# Reshaping a minibinder against a deazaflavin-dependent nitroreductase

Our target was a deazaflavin-dependent nitroreductase from Microbacteriaceae.

Target sequence: MNDRPDLPPLLKYGNAAVKLLNRLGVPAGPPRILTVRGRVSGQPRSTPVSIVTLEGARYVVAGRRMEWVKNVRAAGEGEIQRGRRRERVAFTELPEEQRAPVLRAYWHQHSQGRKVAARIFEAGENAGPDDFAAAAPRCAVFQLATINLDS

Starting binder: MESSLSAEDDEDSREALANAVVAAVMYIEARREARRSGGDPDAREQVRYAASDLRDTLLAFDPRFLRRFRRVMRGYPGAGDLLDRVLASLQ

A model of the two together, with the target as the first chain:
């Protein structure tokens, strides 16, 4: 797979979310959508993600049961789309001992999603940042690196 | 002023709500494509993938947040019937 054609833009999903939230007076920027090939079908599979930034690097975090984790492990690469911006990325999975700082940063950076994330990461209902960090063994954490396709 | 204390209520999970809306639209559109395609196996797999993603997202919502999600989704054409199905499946 040396050429991943631009998948049909999934802008309608992000546009729908922004339009619906803005209509109700809840301002939102475009969501980030990760697209990875499915490990069985080879077809593109998309999911919204939250990106964690820590010391200049970017990460995505998932509970280990989420389907997109299995696809990321198999494919090793994917695409992040925000609005009209597209970025090809490679994934590097962090070993367990390196996950906790990323989970703590997640709690601080994604305060609007803490309740949902706490359930997904199995960190406890009223989880604080230490609880997120303690969930590291039950999570998958991937560092993102931009793939600049040679032109 | 302690700006962090001025928002003493849980700030709505705005990011989580936006992500839930994306997941819901993906599910609705996957269902439509599967019906249009006569149940094509790849389309059915996309429905299962999108349903799993949406279920995982919505299972984390408390009832107040689910009501807010429902209110937002009423604005998406054709969402009503599918939303009721998804919420029933969480029981």
């Amino acid at each position: 797979m040396n050429d991943r054609p631009d998948l049909p833009p999934l802008l309608k999903y992000g546009n729908a979310a922004v339009k619906l939230l803005n209509r109700l007076g809840v301002p939102a920027g475009p969501p980030r959508i990760l697209t990875v090939r499915g490990r069985v079908s080879g077809q593109p599979r998309s999911t919204p993600v939250s990106i964690v930034t820590l010391e200049g690097a970017r990460y995505v975090v998932a509970g280990r049961r989420m389907e997109w984790v299995k696809n990321v492990r198999a494919a090793g690469e994917g695409e992040i789309q925000r609005g009209r911006r597209r970025e090809r990325v490679a994934f590097t999975e962090l070993p367990e001992e390196q996950r906790a700082p990323v989970l703590r940063a997640y709690w601080h950076q994604h305060s609007q999603g803490r309740k949902v994330a706490a359930r997904i990461f199995e960190a406890g209902e009223n989880a604080g940042p230490d609880d997120f960090a303690a969930a590291a063994p039950r999570c998958a954490v991937f560092q993102l690196a931009t793939i600049n396709l040679d032109s | 002023m302690e700006s962090s204390l001025s928002a003493e209520d849980d700030e709505d999970s705005r990011e989580a709500l936006a992500n839930a809306v994306v997941a819901a639209v993906m599910y609705i559109e996957a269902r439509r494509e599967a019906r249009r395609s006569g149940g094509d196996p790849d389309a059915r797999e996309q429905v299962r993938y999108a349903a799993s993603d949406l279920r995982d997202t919505l299972l984390a919502f408390d009832p107040r947040f689910l009501r807010r999600f429902r209110r937002v989704m009423r604005g998406y054409p054709g969402a009503g019937d599918l939303l009721d199905r998804v919420l029933a499946s969480l029981q």

Every structure and effect here was predicted by a structural model, and none was verified by experiment.

## Helix 1 and its neighbours

We began with three binder mutations: S13->N and N19->Q in helix 1, and Q46->R in helix 2. S13 had grazed target Q112, N19 had rested on target P48, and Q46 had hydrogen-bonded to target R45. Predicted binding was greatly improved, and this became the working design.

The pose shifted. Q19 added hydrogen bonds to target S50 and the V49 backbone, while N13 made only light contacts and R46 lay against the like-charged target R45. Glutamine's longer reach was a plausible benefit, though we could not divide the credit.

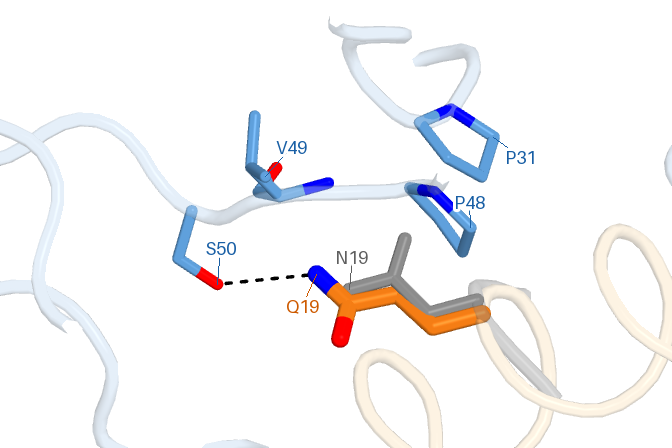
N19->Q beside target P48, V49 and S50, with the old side chain gray, the new one orange and the target's residues blue. Throughout, dashed lines are the polar contacts of just the one model drawn; only those that persist from model to model count as bonds in the text.

Next came R68->F in helix 3, where arginine had no lasting target contact. Predicted binding was essentially unchanged, so we kept arginine. The ring settled on target L24 and V26, but contacts lost along helix 1 may have offset that.

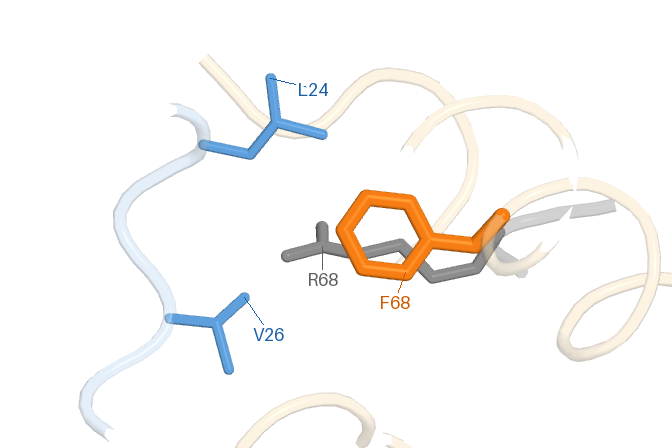
R68->F beside target L24 and V26.

The following step combined Q19->V, M26->Y and Y76->V. Q19 had held those hydrogen bonds, M26 had touched target I33 and S46, and Y76 had covered target A16, A17 and L20. The variant was predicted to bind far worse, with no reliable pose. Valine could neither hydrogen-bond like glutamine nor cover as much surface as tyrosine, but any of the three mutations might have been responsible.

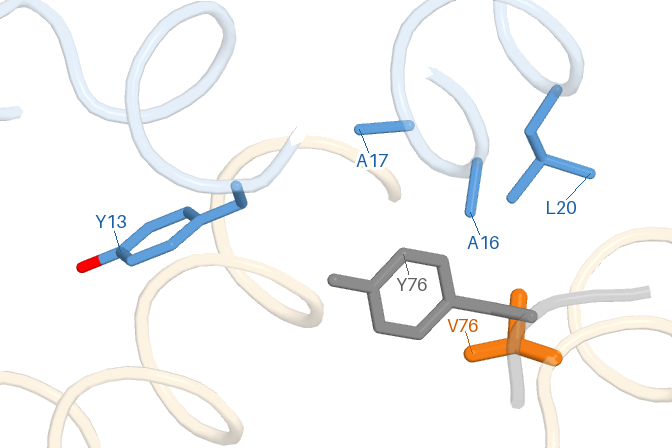
Y76->V, overlaid on the earlier pose, near target A16, A17 and L20.

Then we tried L17->F, E29->R and A60->N, whose original residues lay against target L24, Y13, and the V116/I120 pair, respectively. Predicted affinity decreased sharply, and the model could not place the binder confidently. Added bulk, reversed charge and an amide on a hydrophobic patch were all possible causes.

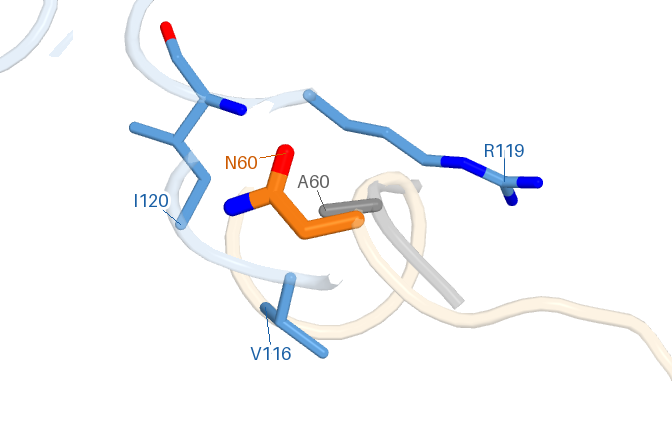
A60->N, overlaid on the earlier pose, near target V116, R119 and I120.

A18->L enlarged a helix 1 residue that touched target P31. The modelled interaction got stronger, and leucine joined the working design. It kept P31 and also reached target A17, L21 and A28, probably filling a hydrophobic hollow that alanine had left partly empty.

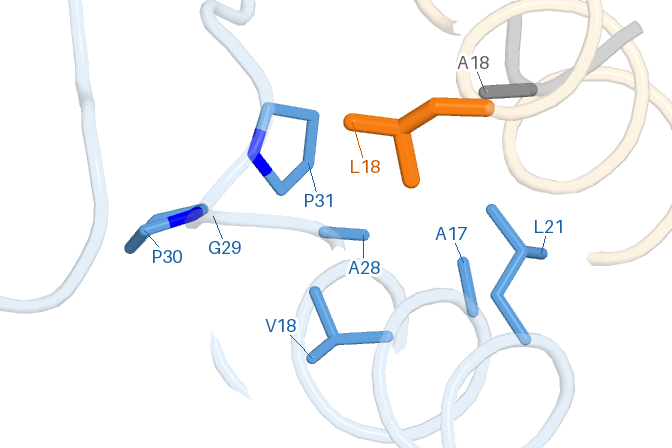
A18->L among target A17, L21, A28 and P31.

## Around the target's R45–S50 strand

In helix 2, E45->S replaced a glutamate that only brushed target R45. Predicted binding was greatly reduced. Serine did hydrogen-bond to the arginine, so the contacts alone did not explain this. Perhaps the negative charge had mattered even at a distance, particularly with the binder's own R46 nearby.

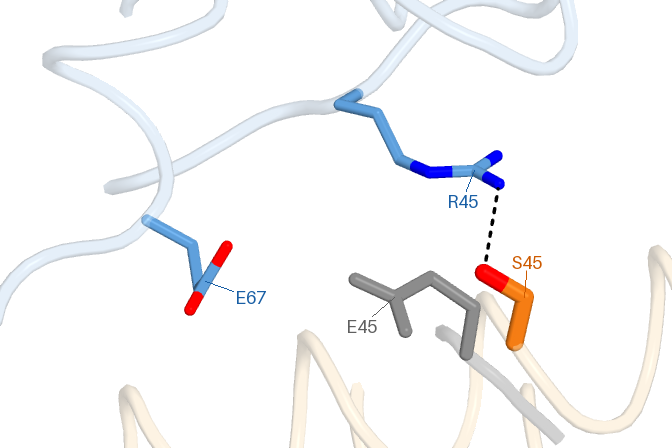
E45->S near target R45 and E67.

With Q19->I, we changed the residue that sat on target P48 and hydrogen-bonded to V49 and S50. This design was predicted to bind much worse. Isoleucine lay against P48 and V49 but could make neither hydrogen bond, and neighbouring binder residues lost touch with target A17. The site apparently needed a polar tip.

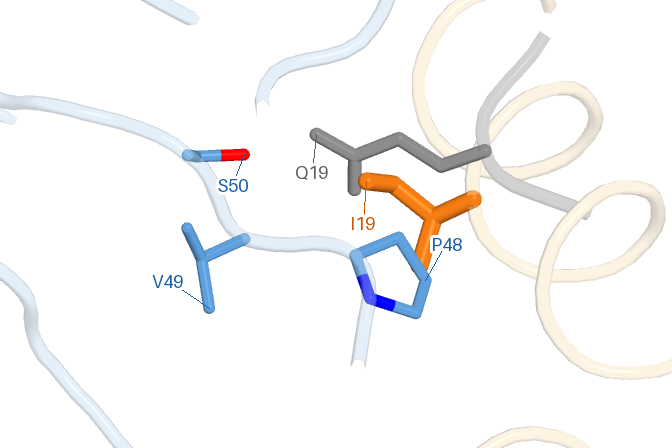
Q19->I beside target P48, V49 and S50.

Y49->L, A60->D and R68->M came together. Y49 had leaned on target R45 and E67, A60 had touched target V116, and R68 had skimmed target V26. The modelled interaction got far weaker. The binder adopted a different pose, with L49 at target Q109, D60 at target R85 and M68 making no stable contact. Putting a charge against hydrophobic V116 was one possible cause.

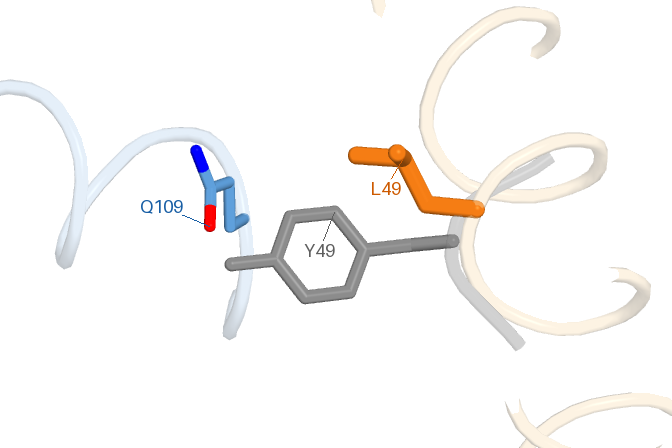
Y49->L near target Q109, with the old binder overlaid on the new pose.

Another step, E45->D, shortened the glutamate at the edge of target R45. Predicted affinity increased, and we carried aspartate forward. It formed a salt bridge with the arginine. Taken with the serine result, this suggested that the position needed a negative charge, best placed by the shorter side chain.

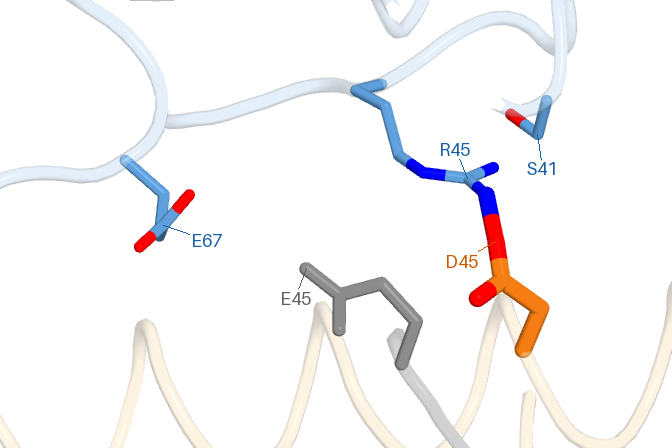
E45->D near target S41, R45 and E67.

## The N-terminal part of helix 1

D12->E lengthened an acid that lightly touched target S111 and Q112. Predicted binding was about the same, and the working design kept aspartate. Glutamate also approached target G113 and K115, but seemingly too loosely to matter.

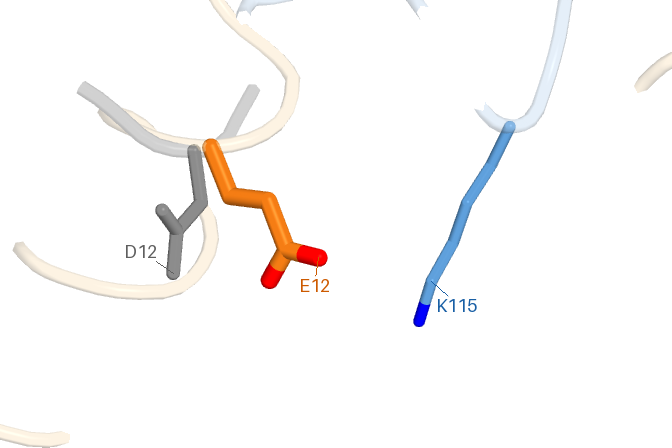
D12->E near target K115.

E15->V replaced a glutamate that hydrogen-bonded to target S50 and H110 and lay against H110 and Q112. Predicted affinity decreased steeply, and no dependable pose emerged. Short, nonpolar valine could not supply those bonds, which probably anchored the helix.

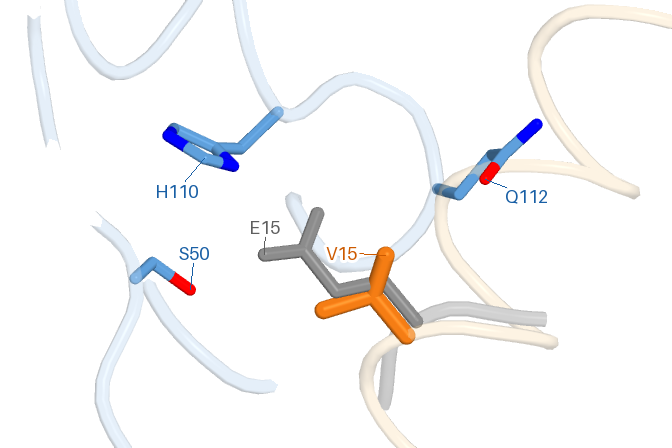
E15->V, overlaid on the earlier pose, near target S50, H110 and Q112.

We then combined D10->K, V25->I and R68->F. D10 had grazed target V26, V25 had rested on target Y13, and R68 had no persistent partner. This variant was predicted to bind better, and all three mutations entered the working design.

K10 lay along target G25 and V26 and hydrogen-bonded to the L24 backbone. I25 extended to target A16 and A17, and F68 covered target L24 and V26. Fuller coverage of this nonpolar surface likely helped, although R68->F alone had made little difference earlier.

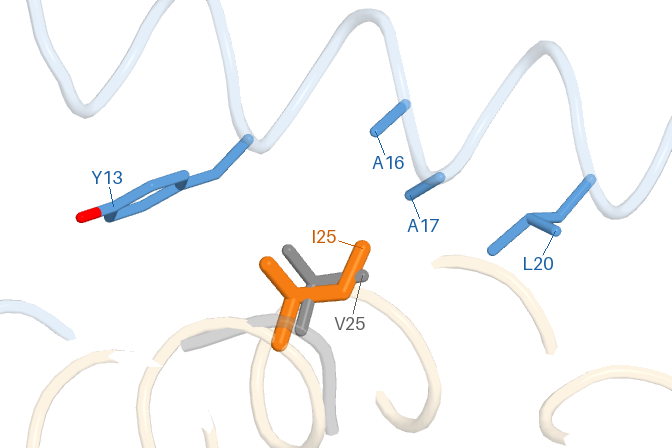
V25->I beside target Y13, A16 and A17.

The next step brought E11->H, D12->E and E29->D. E11 had skimmed target P27 and Q112, D12 had skimmed target S111 to G113, and E29 had lain against target Y13. Predicted binding was severely reduced, leaving the pose uncertain. Since D12->E had been tolerated alone, suspicion fell on the charge lost at 11 or the shorter reach at 29.

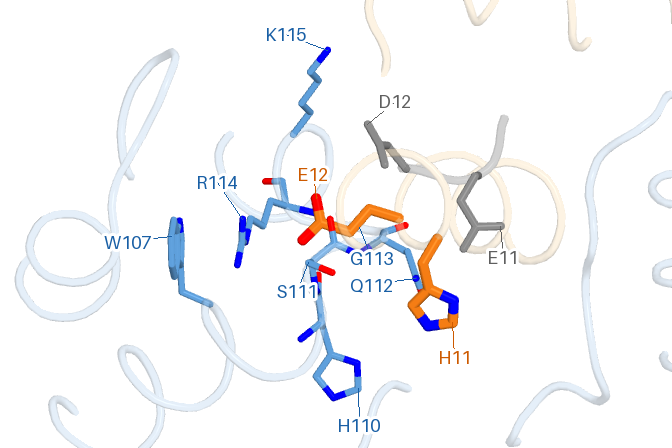
E11->H and D12->E, overlaid on the earlier pose, near target S111, Q112 and K115.

## Helix 2 and the target's Q112 loop

D53->N removed the charge from a helix 2 residue hydrogen-bonded to target T47. Predicted affinity hardly moved, so aspartate stayed. Asparagine preserved the bond, suggesting that the charge itself was dispensable.

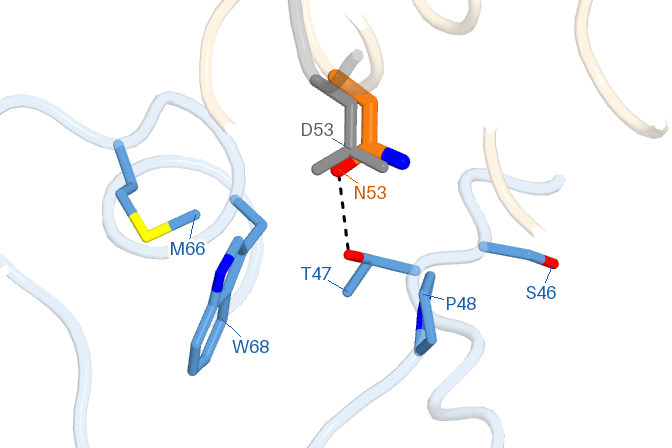
D53->N near target S46, T47 and P48.

E11->D, E15->F and F61->M followed. E11 had brushed target P27 and Q112, E15 had bonded to target S50, H110 and the Q112 backbone, and F61 had touched target V116. The modelled interaction got much weaker.

D11 only grazed P27, F15 lay against target Y106 and G113, and M61 made a backbone hydrogen bond to target R119. Binder K10 also lost its contacts. The missing E15 hydrogen bonds fitted the valine result, although this step did not isolate them.

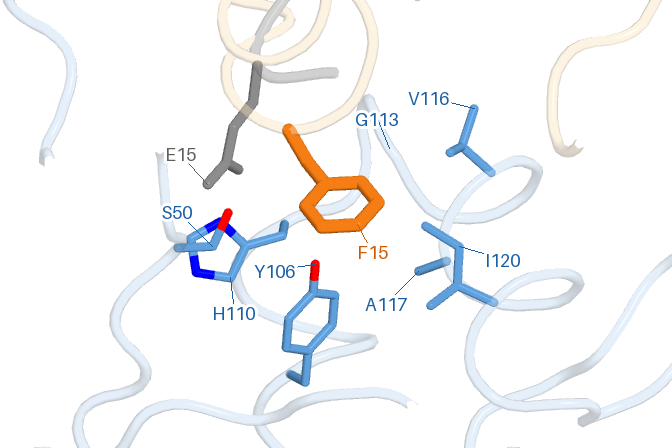
E15->F near target S50, Y106, H110 and G113.

Y49->S removed a ring that spanned target R45, S46, E67 and W68. Predicted binding was roughly unchanged, and we retained tyrosine. Serine touched only E67, while binder D53 moved from target T47 to M66 and E67, perhaps compensating.

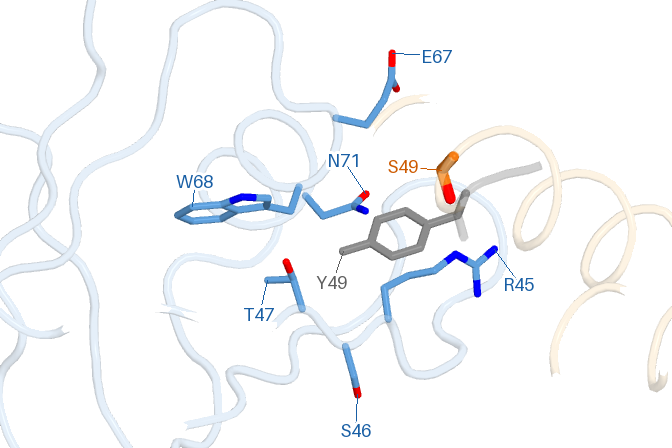
Y49->S near target R45, S46, E67 and W68.

E11->H, now by itself, replaced the glutamate that skirted target P27 and Q112. The design was predicted to bind far worse. Histidine hydrogen-bonded to Q112, but binder E15 lost its backbone bond to that residue, and salt bridges from binder D42 and R48 to target R45 and E67 disappeared. The new contact may have pulled the binder out of register, which could also explain the earlier combination containing H11.

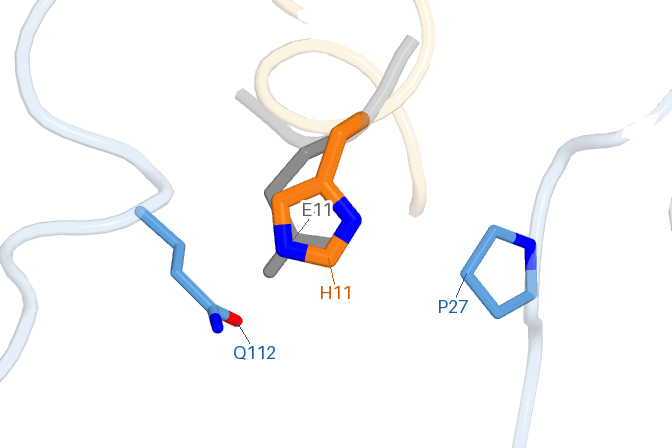
E11->H near target P27 and Q112, with the old binder overlaid on the new pose.

We also tried L18->S, D42->R and Y76->H. L18 had filled the hollow by target L21 and P31, D42 had formed a salt bridge with target R45, and Y76 had rested on target L20. Predicted affinity decreased heavily, and the model found no convincing pose. Lost hydrophobic packing and repulsion between arginines could both have contributed.

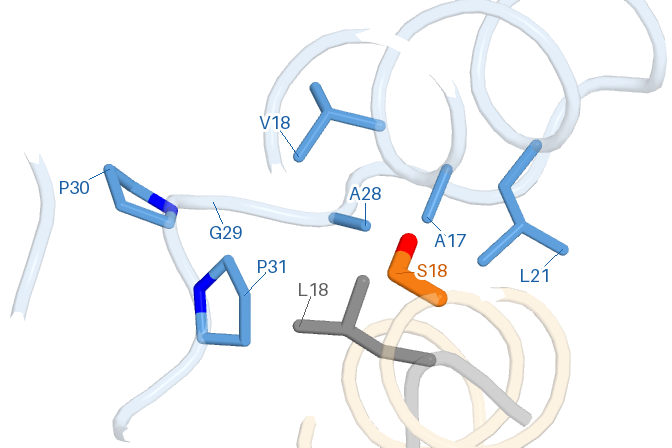
L18->S, overlaid on the earlier pose, among target A17, L21, A28 and P31.

## The interface as a whole

The best design carried D10->K, S13->N, A18->L, N19->Q, V25->I, E45->D, Q46->R and R68->F. It was predicted to bind far better than the starting binder, with a confidently modelled interface.

Final binder: MESSLSAEDKEDNREALLQAVVAAIMYIEARREARRSGGDPDARDRVRYAASDLRDTLLAFDPRFLRFFRRVMRGYPGAGDLLDRVLASLQ

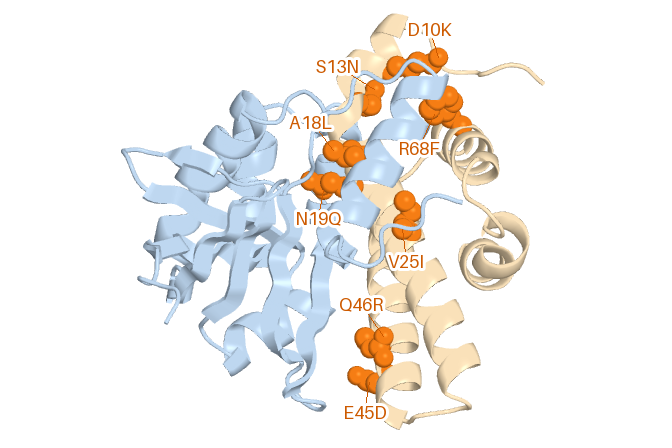
The final complex, with the target pale blue, the binder pale orange and the side chains that differ from the start as orange spheres.

So what did this target want? The predictions favored polar anchors on binder helix 1: glutamate at 15 for target S50 and H110, and glutamine at 19 for target V49 and S50. Beside them, they favored leucine at 18, against target A17, L21, A28 and P31. On helix 2, they favored an acid at 45, preferably aspartate, facing target R45.

K10, I25 and F68 extended the binder's coverage of the target surface from Y13 to V26, but were supported only as a group. Binder positions 12, 49 and 53 each tolerated the one substitution tested there alone.

The predictions argued against hydrophobic residues at 15 or 19, removing the charge at 45, and histidine at 11. In each of those cases with a defined pose, the variant gained contacts and was still predicted to bind worse, so a new contact had to be weighed against what it displaced.